The target is a Bacilli protein annotated as a ferredoxin, or possibly one domain of it.

Target sequence: MHEAHQEALATLEACIVACNTCFDACLNESHVTHMTDCIRLDRDCADICSLLSQAIVRNSPNIAVLATACKEICLACAEECSKHDHDHCQKCAAACEACAKACDSLV

The binder is a 77-residue minibinder with this starting sequence: SKSADFYRAMALLDGGEYIISRLDKKDPDAEMKFNLVKNMANEAERSIKKISDDLPKKRAIAEKMLAELREKIKAFQ

The predicted pose of the binder on its target:
Amino acid sequence: MHEAHQEALATLEACIVACNTCFDACLNESHVTHMTDCIRLDRDCADICSLLSQAIVRNSPNIAVLATACKEICLACAEECSKHDHDHCQKCAAACEACAKACDSLV
Amino acid sequence: SKSADFYRAMALLDGGEYIISRLDKKDPDAEMKFNLVKNMANEAERSIKKISDDLPKKRAIAEKMLAELREKIKAFQ
Repeated sequence: MHEAHQEALATLEACIVACNTCFDACLNESHVTHMTDCIRLDRDCADICSLLSQAIVRNSPNIAVLATACKEICLACAEECSKHDHDHCQKCAAACEACAKACDSLV
Repeated sequence: SKSADFYRAMALLDGGEYIISRLDKKDPDAEMKFNLVKNMANEAERSIKKISDDLPKKRAIAEKMLAELREKIKAFQ
């Protein structure tokens, strides 16, 4: 596997775990209704990062188009999560920002 | 944010820990997943080096987690 793919896979995996963890943590907040935008974006971001990760591993011809979509969703998720002071939101935002940058190397 | 490098390191370390603690040598993807964890630890180390000198407690937390993850990596081989 190419070195650039190995770095992207590491970034994607960190993002998947951070987004799923943030999703669950947001659902456990006492004021969960304040977190609905985070919850929706966390779900979508984890899903697209997982799909791109699998596509890379199987050498899909569609890595570039999936990376393009993944970048846009990760940027939206990072922007939303960065608005919240919770550690899980800040971890998710940082992971998503790094992931969006990593997607550039896949197109 | 001044804490961005810390949170990036934490995300990588959390993810690496999640994978290594569930890694099964019988999994056909085990070698790929193990290499992934090693790469996540290396990337976390690079992010830790970027943590601001104003954040010594956060740097120490991330360094301890990295050491723990590297011990698990060593033990798995």

The site on the target is helical. Small alanines (Ala10, Ala14, Ala18, Ala94, Ala95, Ala98) lie alongside the hydrophobic Leu9 and Val17 and the charged Glu7, Glu13, Asp87, Lys91 and Glu97. The binder meets this surface with its first and second helices.

Each round makes one substitution in the running best, the best binder so far, and is compared with it. All structures and changes in binding described here are computed predictions, with no measurement behind them.

## Round 1: Ala11

Problem: What happens on changing Ala11 to Ile in the binder's first helix?

Solution: Predicted binding is much weaker. Alanine lightly brushes the target's Ala14, Ala18, Lys91 and Ala95, whereas the isoleucine variant cannot be placed reliably. A branched side chain probably lacks room here.

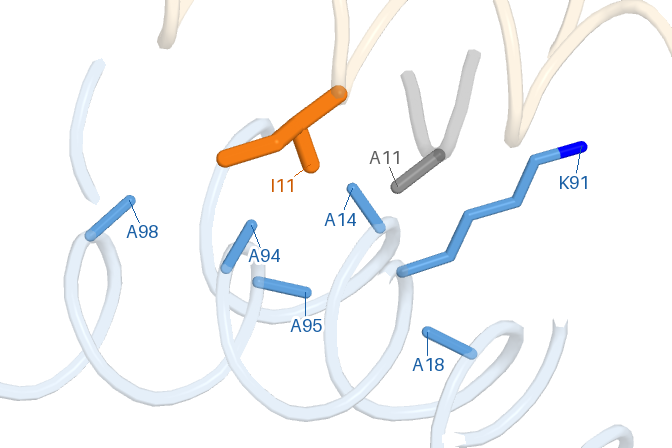
Ala11 to Ile near target Ala14, Ala18, Lys91 and Ala95, with the old side chain gray, the new one orange and target residues blue. These views use one predicted model apiece and draw its polar contacts as dashes; some don't hold up in repeat predictions, and the text doesn't count them.

## Round 2: Ala11

Problem: How does a flat ring fare at the same binder position, with Ala11 to Tyr?

Solution: It is predicted to be severely damaging. Alanine's light contacts give way to an uncertain binding arrangement. Though flat, tyrosine is large and likely holds the helices apart.

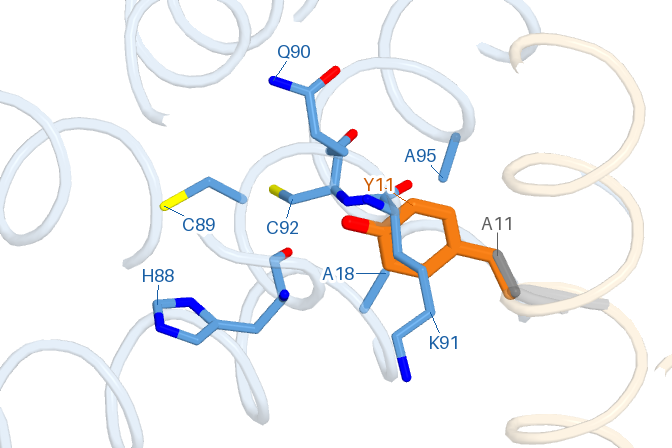
Ala11 to Tyr, overlaid on the earlier pose, near target Ala18, Lys91 and Ala95.

## Round 3: Gly15

Problem: What follows from Gly15 to Glu, one turn along the binder's first helix?

Solution: Predicted affinity decreases sharply. Glycine just grazes the target's Val17, and with glutamate no dependable complex emerges. The added side chain may crowd Val17 or be repelled by target Glu13.

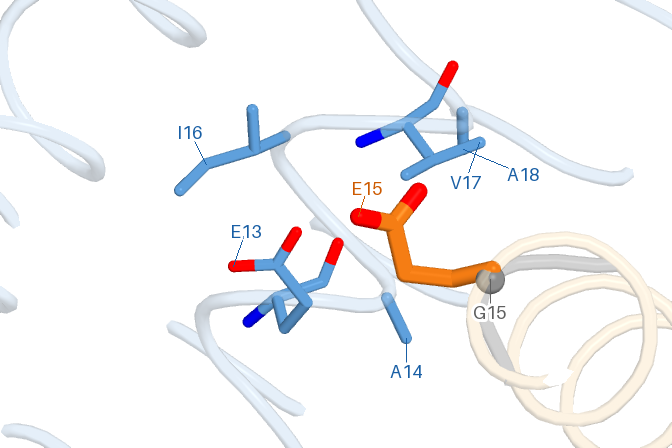
Gly15 to Glu, overlaid on the earlier pose, near target Glu13, Ala14 and Val17.

## Round 4: Tyr7

Problem: What does Tyr7 to Arg do in the binder's first helix, opposite the target's acidic Asp87?

Solution: It is predicted to destabilize the complex greatly. Tyrosine hydrogen-bonds to Asp87 and rests against target Asp87, Gln90 and Lys91, while the arginine variant has no clear placement. A flexible cation may replace the ring poorly, especially beside the positive Lys91.

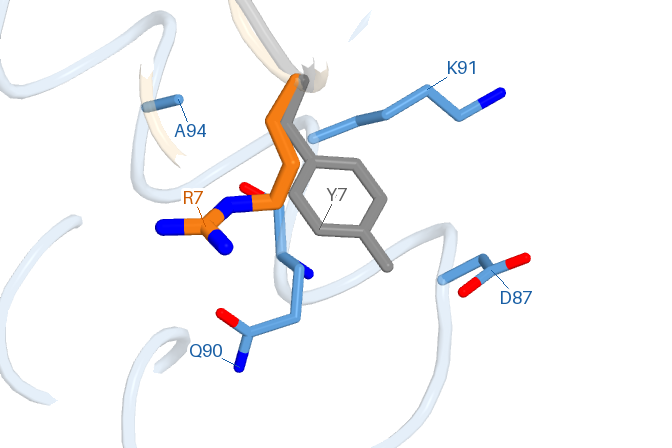
Tyr7 to Arg, overlaid on the earlier pose, near target Asp87, Gln90 and Lys91.

## Round 5: Gly15

Problem: What if the binder gains an uncharged side chain, through Gly15 to Tyr?

Solution: This is predicted to be highly deleterious. Glycine's faint contact with target Val17 is replaced by an ill-defined interface. Since glutamate fares similarly, size is the likelier shared cause: having no side chain may let the helix approach closely.

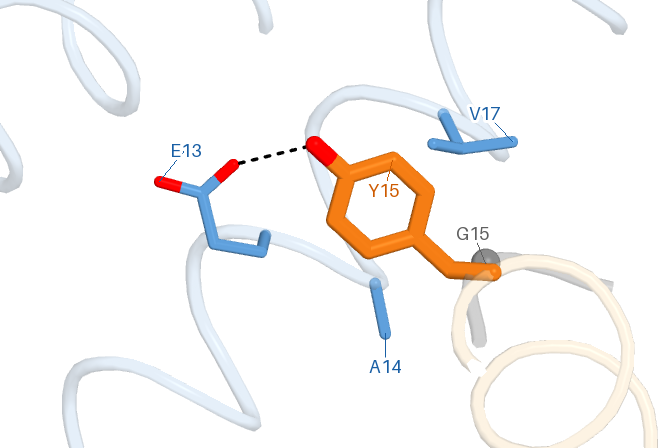
Gly15 to Tyr near target Glu13, Ala14 and Val17.

## Round 6: Leu36

Problem: In the binder's second helix, what is the effect of Leu36 to Phe?

Solution: Predicted binding is far weaker. Leucine nestles against the target's Leu9, Ala10 and Glu13, but phenylalanine leaves the binder's position uncertain. Both are hydrophobic, so the rigid ring probably has the wrong shape.

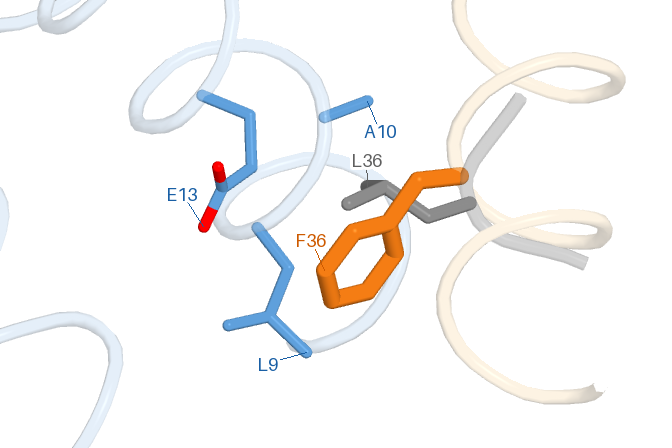
Leu36 to Phe near target Leu9, Ala10 and Glu13.

## Round 7: Ala11

Problem: How does the binder respond to a flexible, polar substitution, Ala11 to Gln?

Solution: Predicted affinity decreases steeply. Where alanine sits lightly among the target's alanines and Lys91, glutamine yields no trustworthy fit. Branched, aromatic and polar replacements all fare badly, which suggests a limit on space.

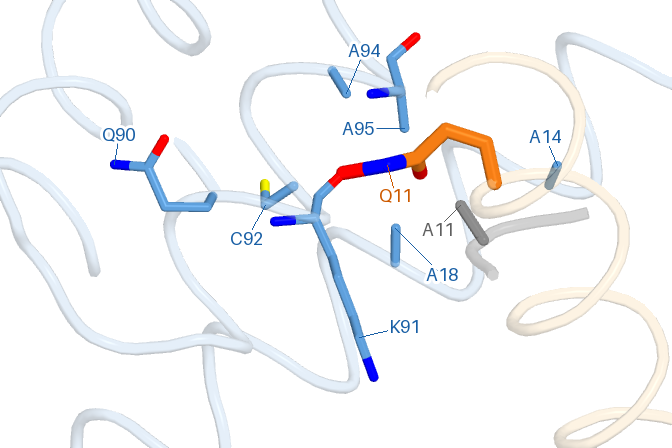
Ala11 to Gln near target Ala14, Ala18, Lys91 and Ala95.

## Round 8: Ala4

Problem: What comes of Ala4 to Arg, near the start of the binder's first helix?

Solution: It is predicted to be strongly advantageous. Alanine only skims the target's Ala94, whereas arginine lies against Ala94 and Glu97 and forms a salt bridge with the latter. Its length appears to bring a complementary charge within reach. Arg4 joins the running best.

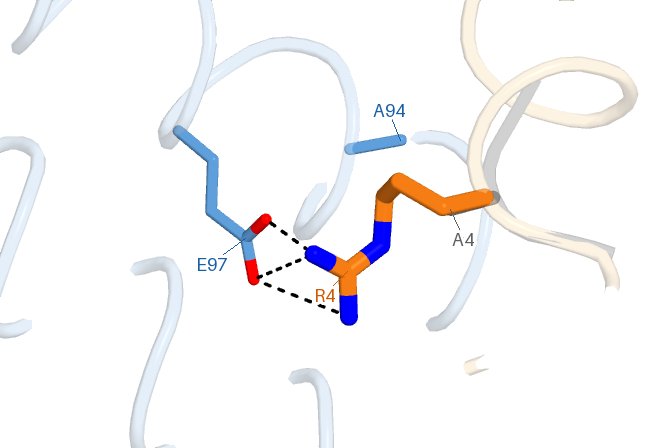
Ala4 to Arg near target Ala94 and Glu97.

## Round 9: Met10

Problem: What does Met10 to Asp do in the binder's first helix, beside the target's Lys91?

Solution: The substitution is predicted to be neutral. Aspartate keeps methionine's contact with Lys91 and adds a salt bridge, and binder Ala11 now also presses against that lysine. The cost of shedding water from the charges, or aspartate's low helix preference, may cancel these gains. The running best keeps Met10.

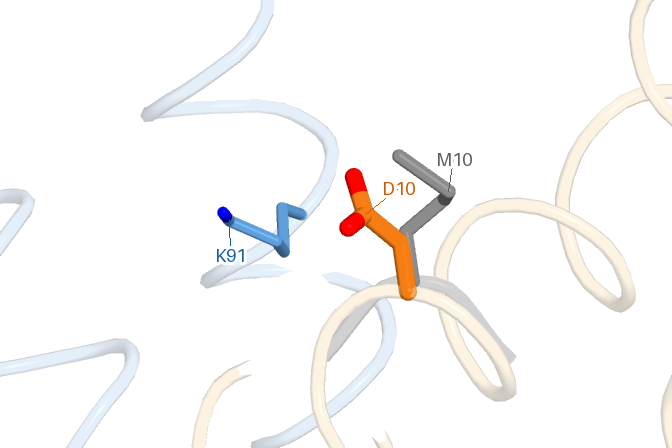
Met10 to Asp beside target Lys91.

## Round 10: Ile19

Problem: Farther along the binder's first helix, how does Ile19 to Tyr fare?

Solution: Predicted affinity increases greatly. Both side chains lie against the target's Glu13, but tyrosine also hydrogen-bonds to it. A ring tipped with a hydroxyl plausibly suits both the carbon stem and the carboxylate of glutamate. Tyr19 is carried forward with Arg4.

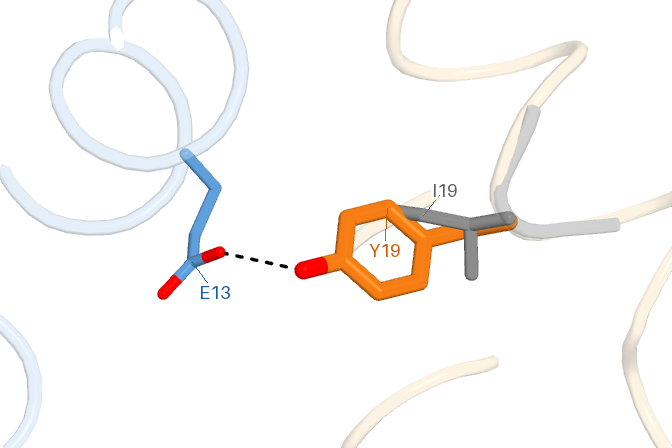
Ile19 to Tyr beside target Glu13.

## Round 11: Tyr7

Problem: What happens when the binder trades a ring for a branched hydrocarbon, with Tyr7 to Ile?

Solution: The trade is predicted to be very damaging. Tyrosine spans target Asp87, Gln90 and Lys91, while the isoleucine variant finds no convincing position. Isoleucine cannot supply the hydrogen bond to Asp87 and is probably too short to cover the same surface.

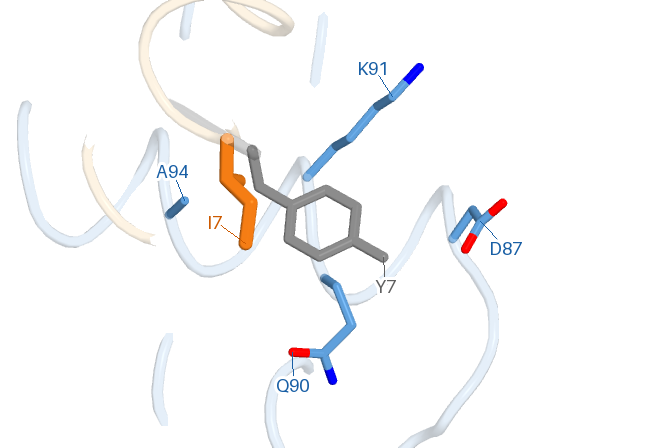
Tyr7 to Ile near target Asp87, Gln90 and Lys91.

## Round 12: Glu43

Problem: What is the result of Glu43 to Asn, which removes a charge from the binder's second helix?

Solution: It is predicted to be tolerated, with little change either way. Glutamate hydrogen-bonds to the target's Thr11, and asparagine bonds to target Glu7 instead. One polar contact seems worth about as much as the other. Glu43 stays in the running best.

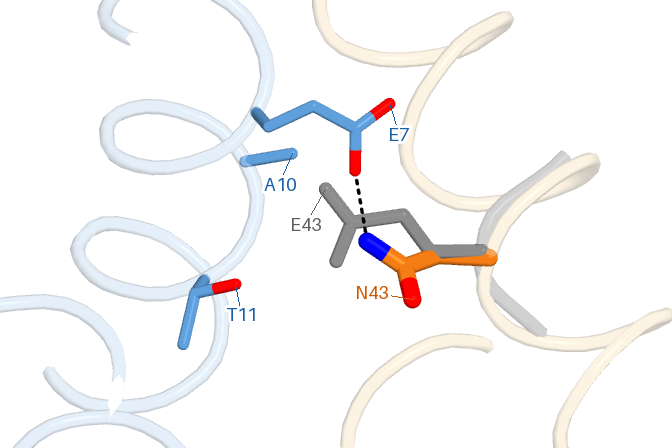
Glu43 to Asn near target Glu7, Ala10 and Thr11.

## Round 13: Tyr19

Problem: What if Tyr19 to Lys sets a positive binder residue opposite the target's Glu13?

Solution: Predicted binding is much weaker. Lysine still lies against Glu13 and replaces the hydrogen bond with a salt bridge, so the contacts alone do not explain the loss. Perhaps a mobile chain cannot match the broad, rigid surface of the ring.

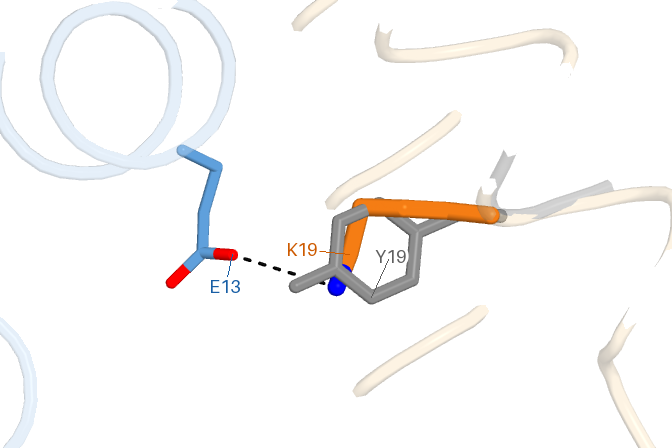
Tyr19 to Lys beside target Glu13.

## Round 14: Leu36

Problem: How does the binder's second helix take Leu36 to Glu?

Solution: This is predicted to destabilize the complex severely. Leucine's fit against target Leu9, Ala10 and Glu13 gives way to an unresolved arrangement. A carboxylate likely suits neither the nonpolar patch nor the like charge of Glu13.

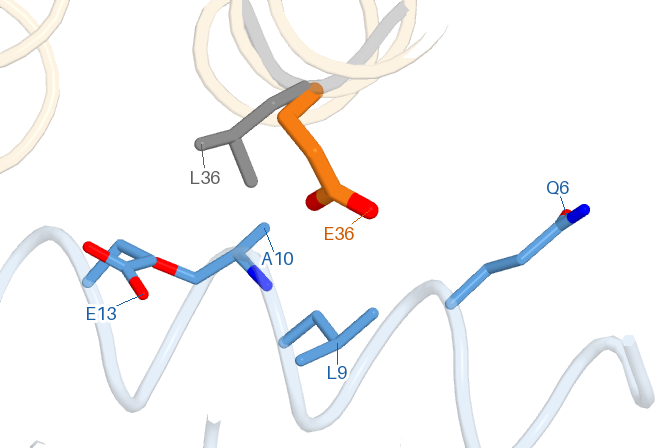
Leu36 to Glu, overlaid on the earlier pose, near target Leu9, Ala10 and Glu13.

## Round 15: Asp14

Problem: What follows when Asp14 to Ile makes the binder's first helix more hydrophobic?

Solution: Predicted affinity decreases by a wide margin. Aspartate forms a salt bridge with the target's Lys91, and the isoleucine variant cannot be positioned with any certainty. Losing the charge pair is a likely cause, although added bulk may contribute.

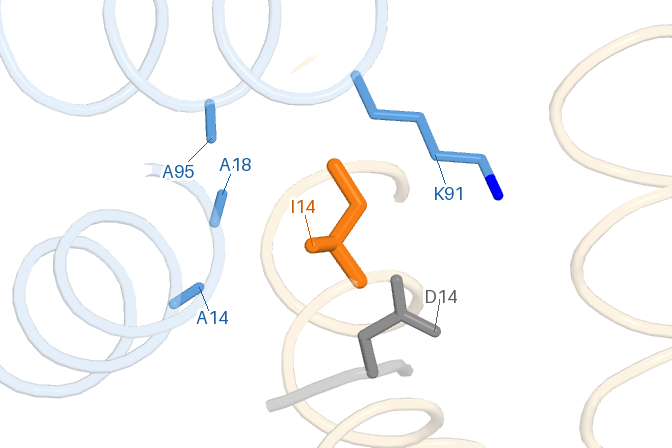
Asp14 to Ile near target Ala18, Lys91 and Ala95.

## Round 16: Tyr7

Problem: Leucine suits helices well, so how does Tyr7 to Leu affect the binder?

Solution: It is predicted to be strongly deleterious. Leucine still touches the target's Gln90 and Lys91 but loses both the packing and the hydrogen bond with Asp87. Together with the arginine and isoleucine results, this suggests that tyrosine's combination of ring and hydroxyl matters.

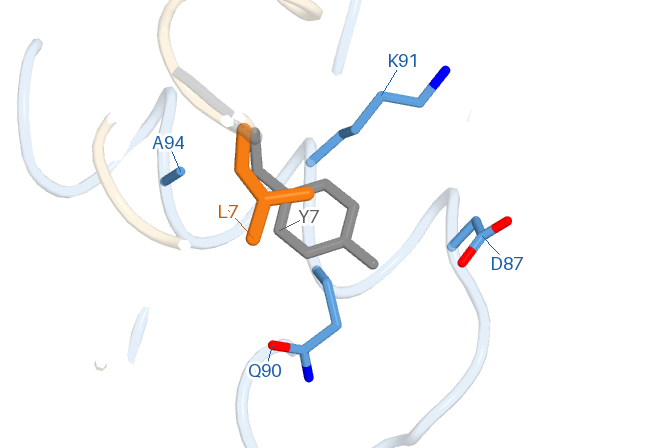
Tyr7 to Leu near target Asp87, Gln90 and Lys91.

## Round 17: Leu36

Problem: What does a small polar ring do in the binder, with Leu36 to His?

Solution: Predicted binding is far weaker. Histidine retains contact with the target's Leu9 but loses Ala10 and Glu13. As with phenylalanine and glutamate, the likely lesson is that this patch prefers leucine's shape as well as its nonpolar character.

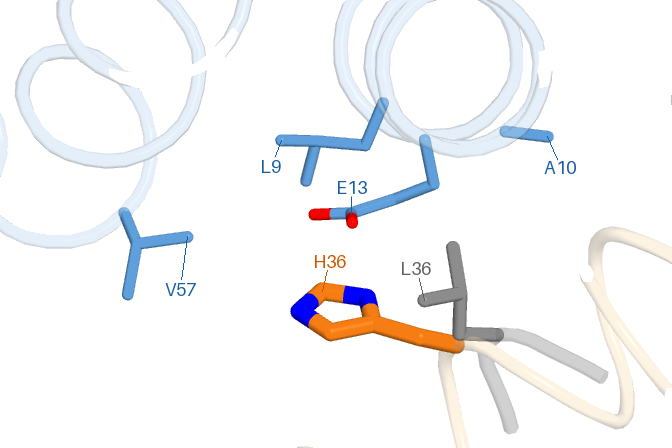
Leu36 to His near target Leu9, Ala10, Glu13 and Val57.

## Round 18: Tyr19

Problem: Arginine often pairs with carboxylates, so what does Tyr19 to Arg do for the binder?

Solution: It is predicted to be highly damaging. Tyrosine has a defined, hydrogen-bonded contact with target Glu13, whereas arginine gives no reliable model of the complex. With lysine also faring poorly, opposite charge seems unable to stand in for tyrosine here.

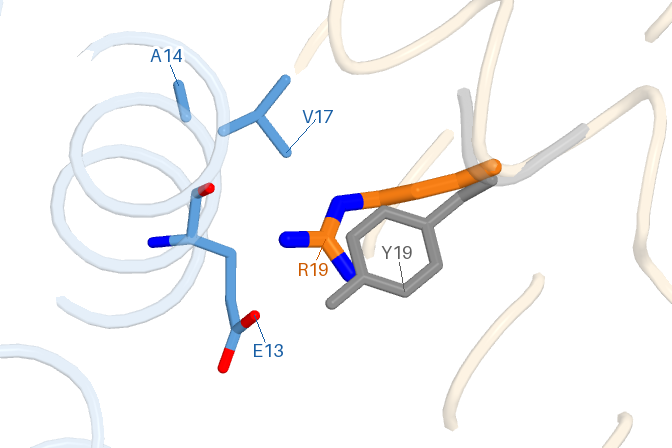
Tyr19 to Arg, overlaid on the earlier pose, near target Glu13, Ala14 and Val17.

## Round 19: Glu43

Problem: What happens when Glu43 to Leu puts a nonpolar residue in the binder's second helix?

Solution: The substitution is predicted to be beneficial. The hydrogen bond to target Thr11 is lost, and leucine settles against target Glu7. Asparagine also removes the negative charge yet brings no gain, so nonpolar contact or leucine's helix preference is the likelier reason. Leu43 enters the running best.

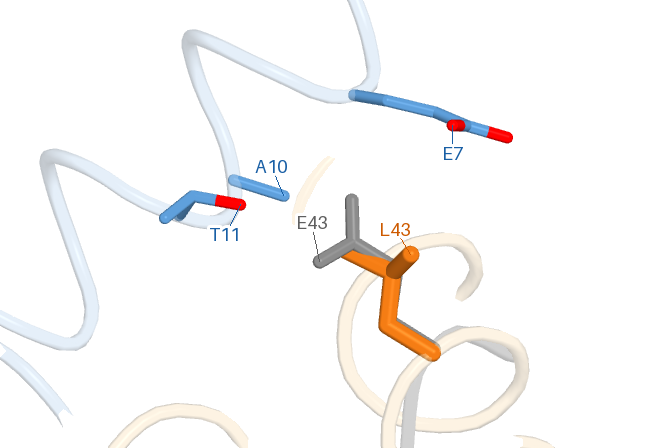
Glu43 to Leu near target Glu7, Ala10 and Thr11.

## The design and its target

The overall best combines Ala4 to Arg, Ile19 to Tyr and Glu43 to Leu. Its predicted binding is much stronger than that of the start, and its interface is modelled with confidence.

Final sequence: SKSRDFYRAMALLDGGEYYISRLDKKDPDAEMKFNLVKNMANLAERSIKKISDDLPKKRAIAEKMLAELREKIKAFQ

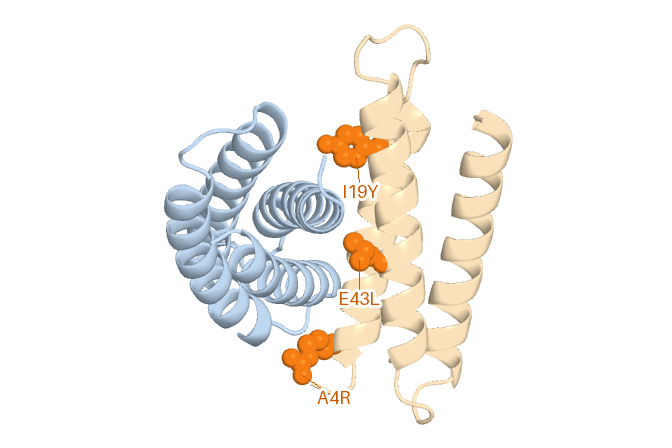
The whole final complex, with the target pale blue, the binder pale orange and side chains that differ from the start as orange spheres.

On the binder's first helix, the predictions favor tyrosines at positions 7 and 19, which lie against and hydrogen-bond to target Asp87 and Glu13, respectively. They also favor two charge pairs, binder Arg4 with target Glu97 and binder Asp14 with target Lys91. Between the tyrosines, they prefer the very small Ala11 and Gly15.

On the second helix, they favor leucine at position 36, against target Leu9, Ala10 and Glu13, and at position 43, against target Glu7. Binder Arg8, Tyr18, Met32, Met40 and Arg46 also contact the target in the final model, though no substitution tests their worth.

The predictions argue against enlarging binder positions 11 and 15, replacing either of those tyrosines, swapping Asp14 for a hydrophobic residue, or putting a ring or an acid at position 36. An extra salt bridge does not guarantee stronger predicted binding: it accompanies a large gain at position 4, no change at 10 and a large loss at 19. This target appears to reward complementary charge only where the side chain's size and shape also fit.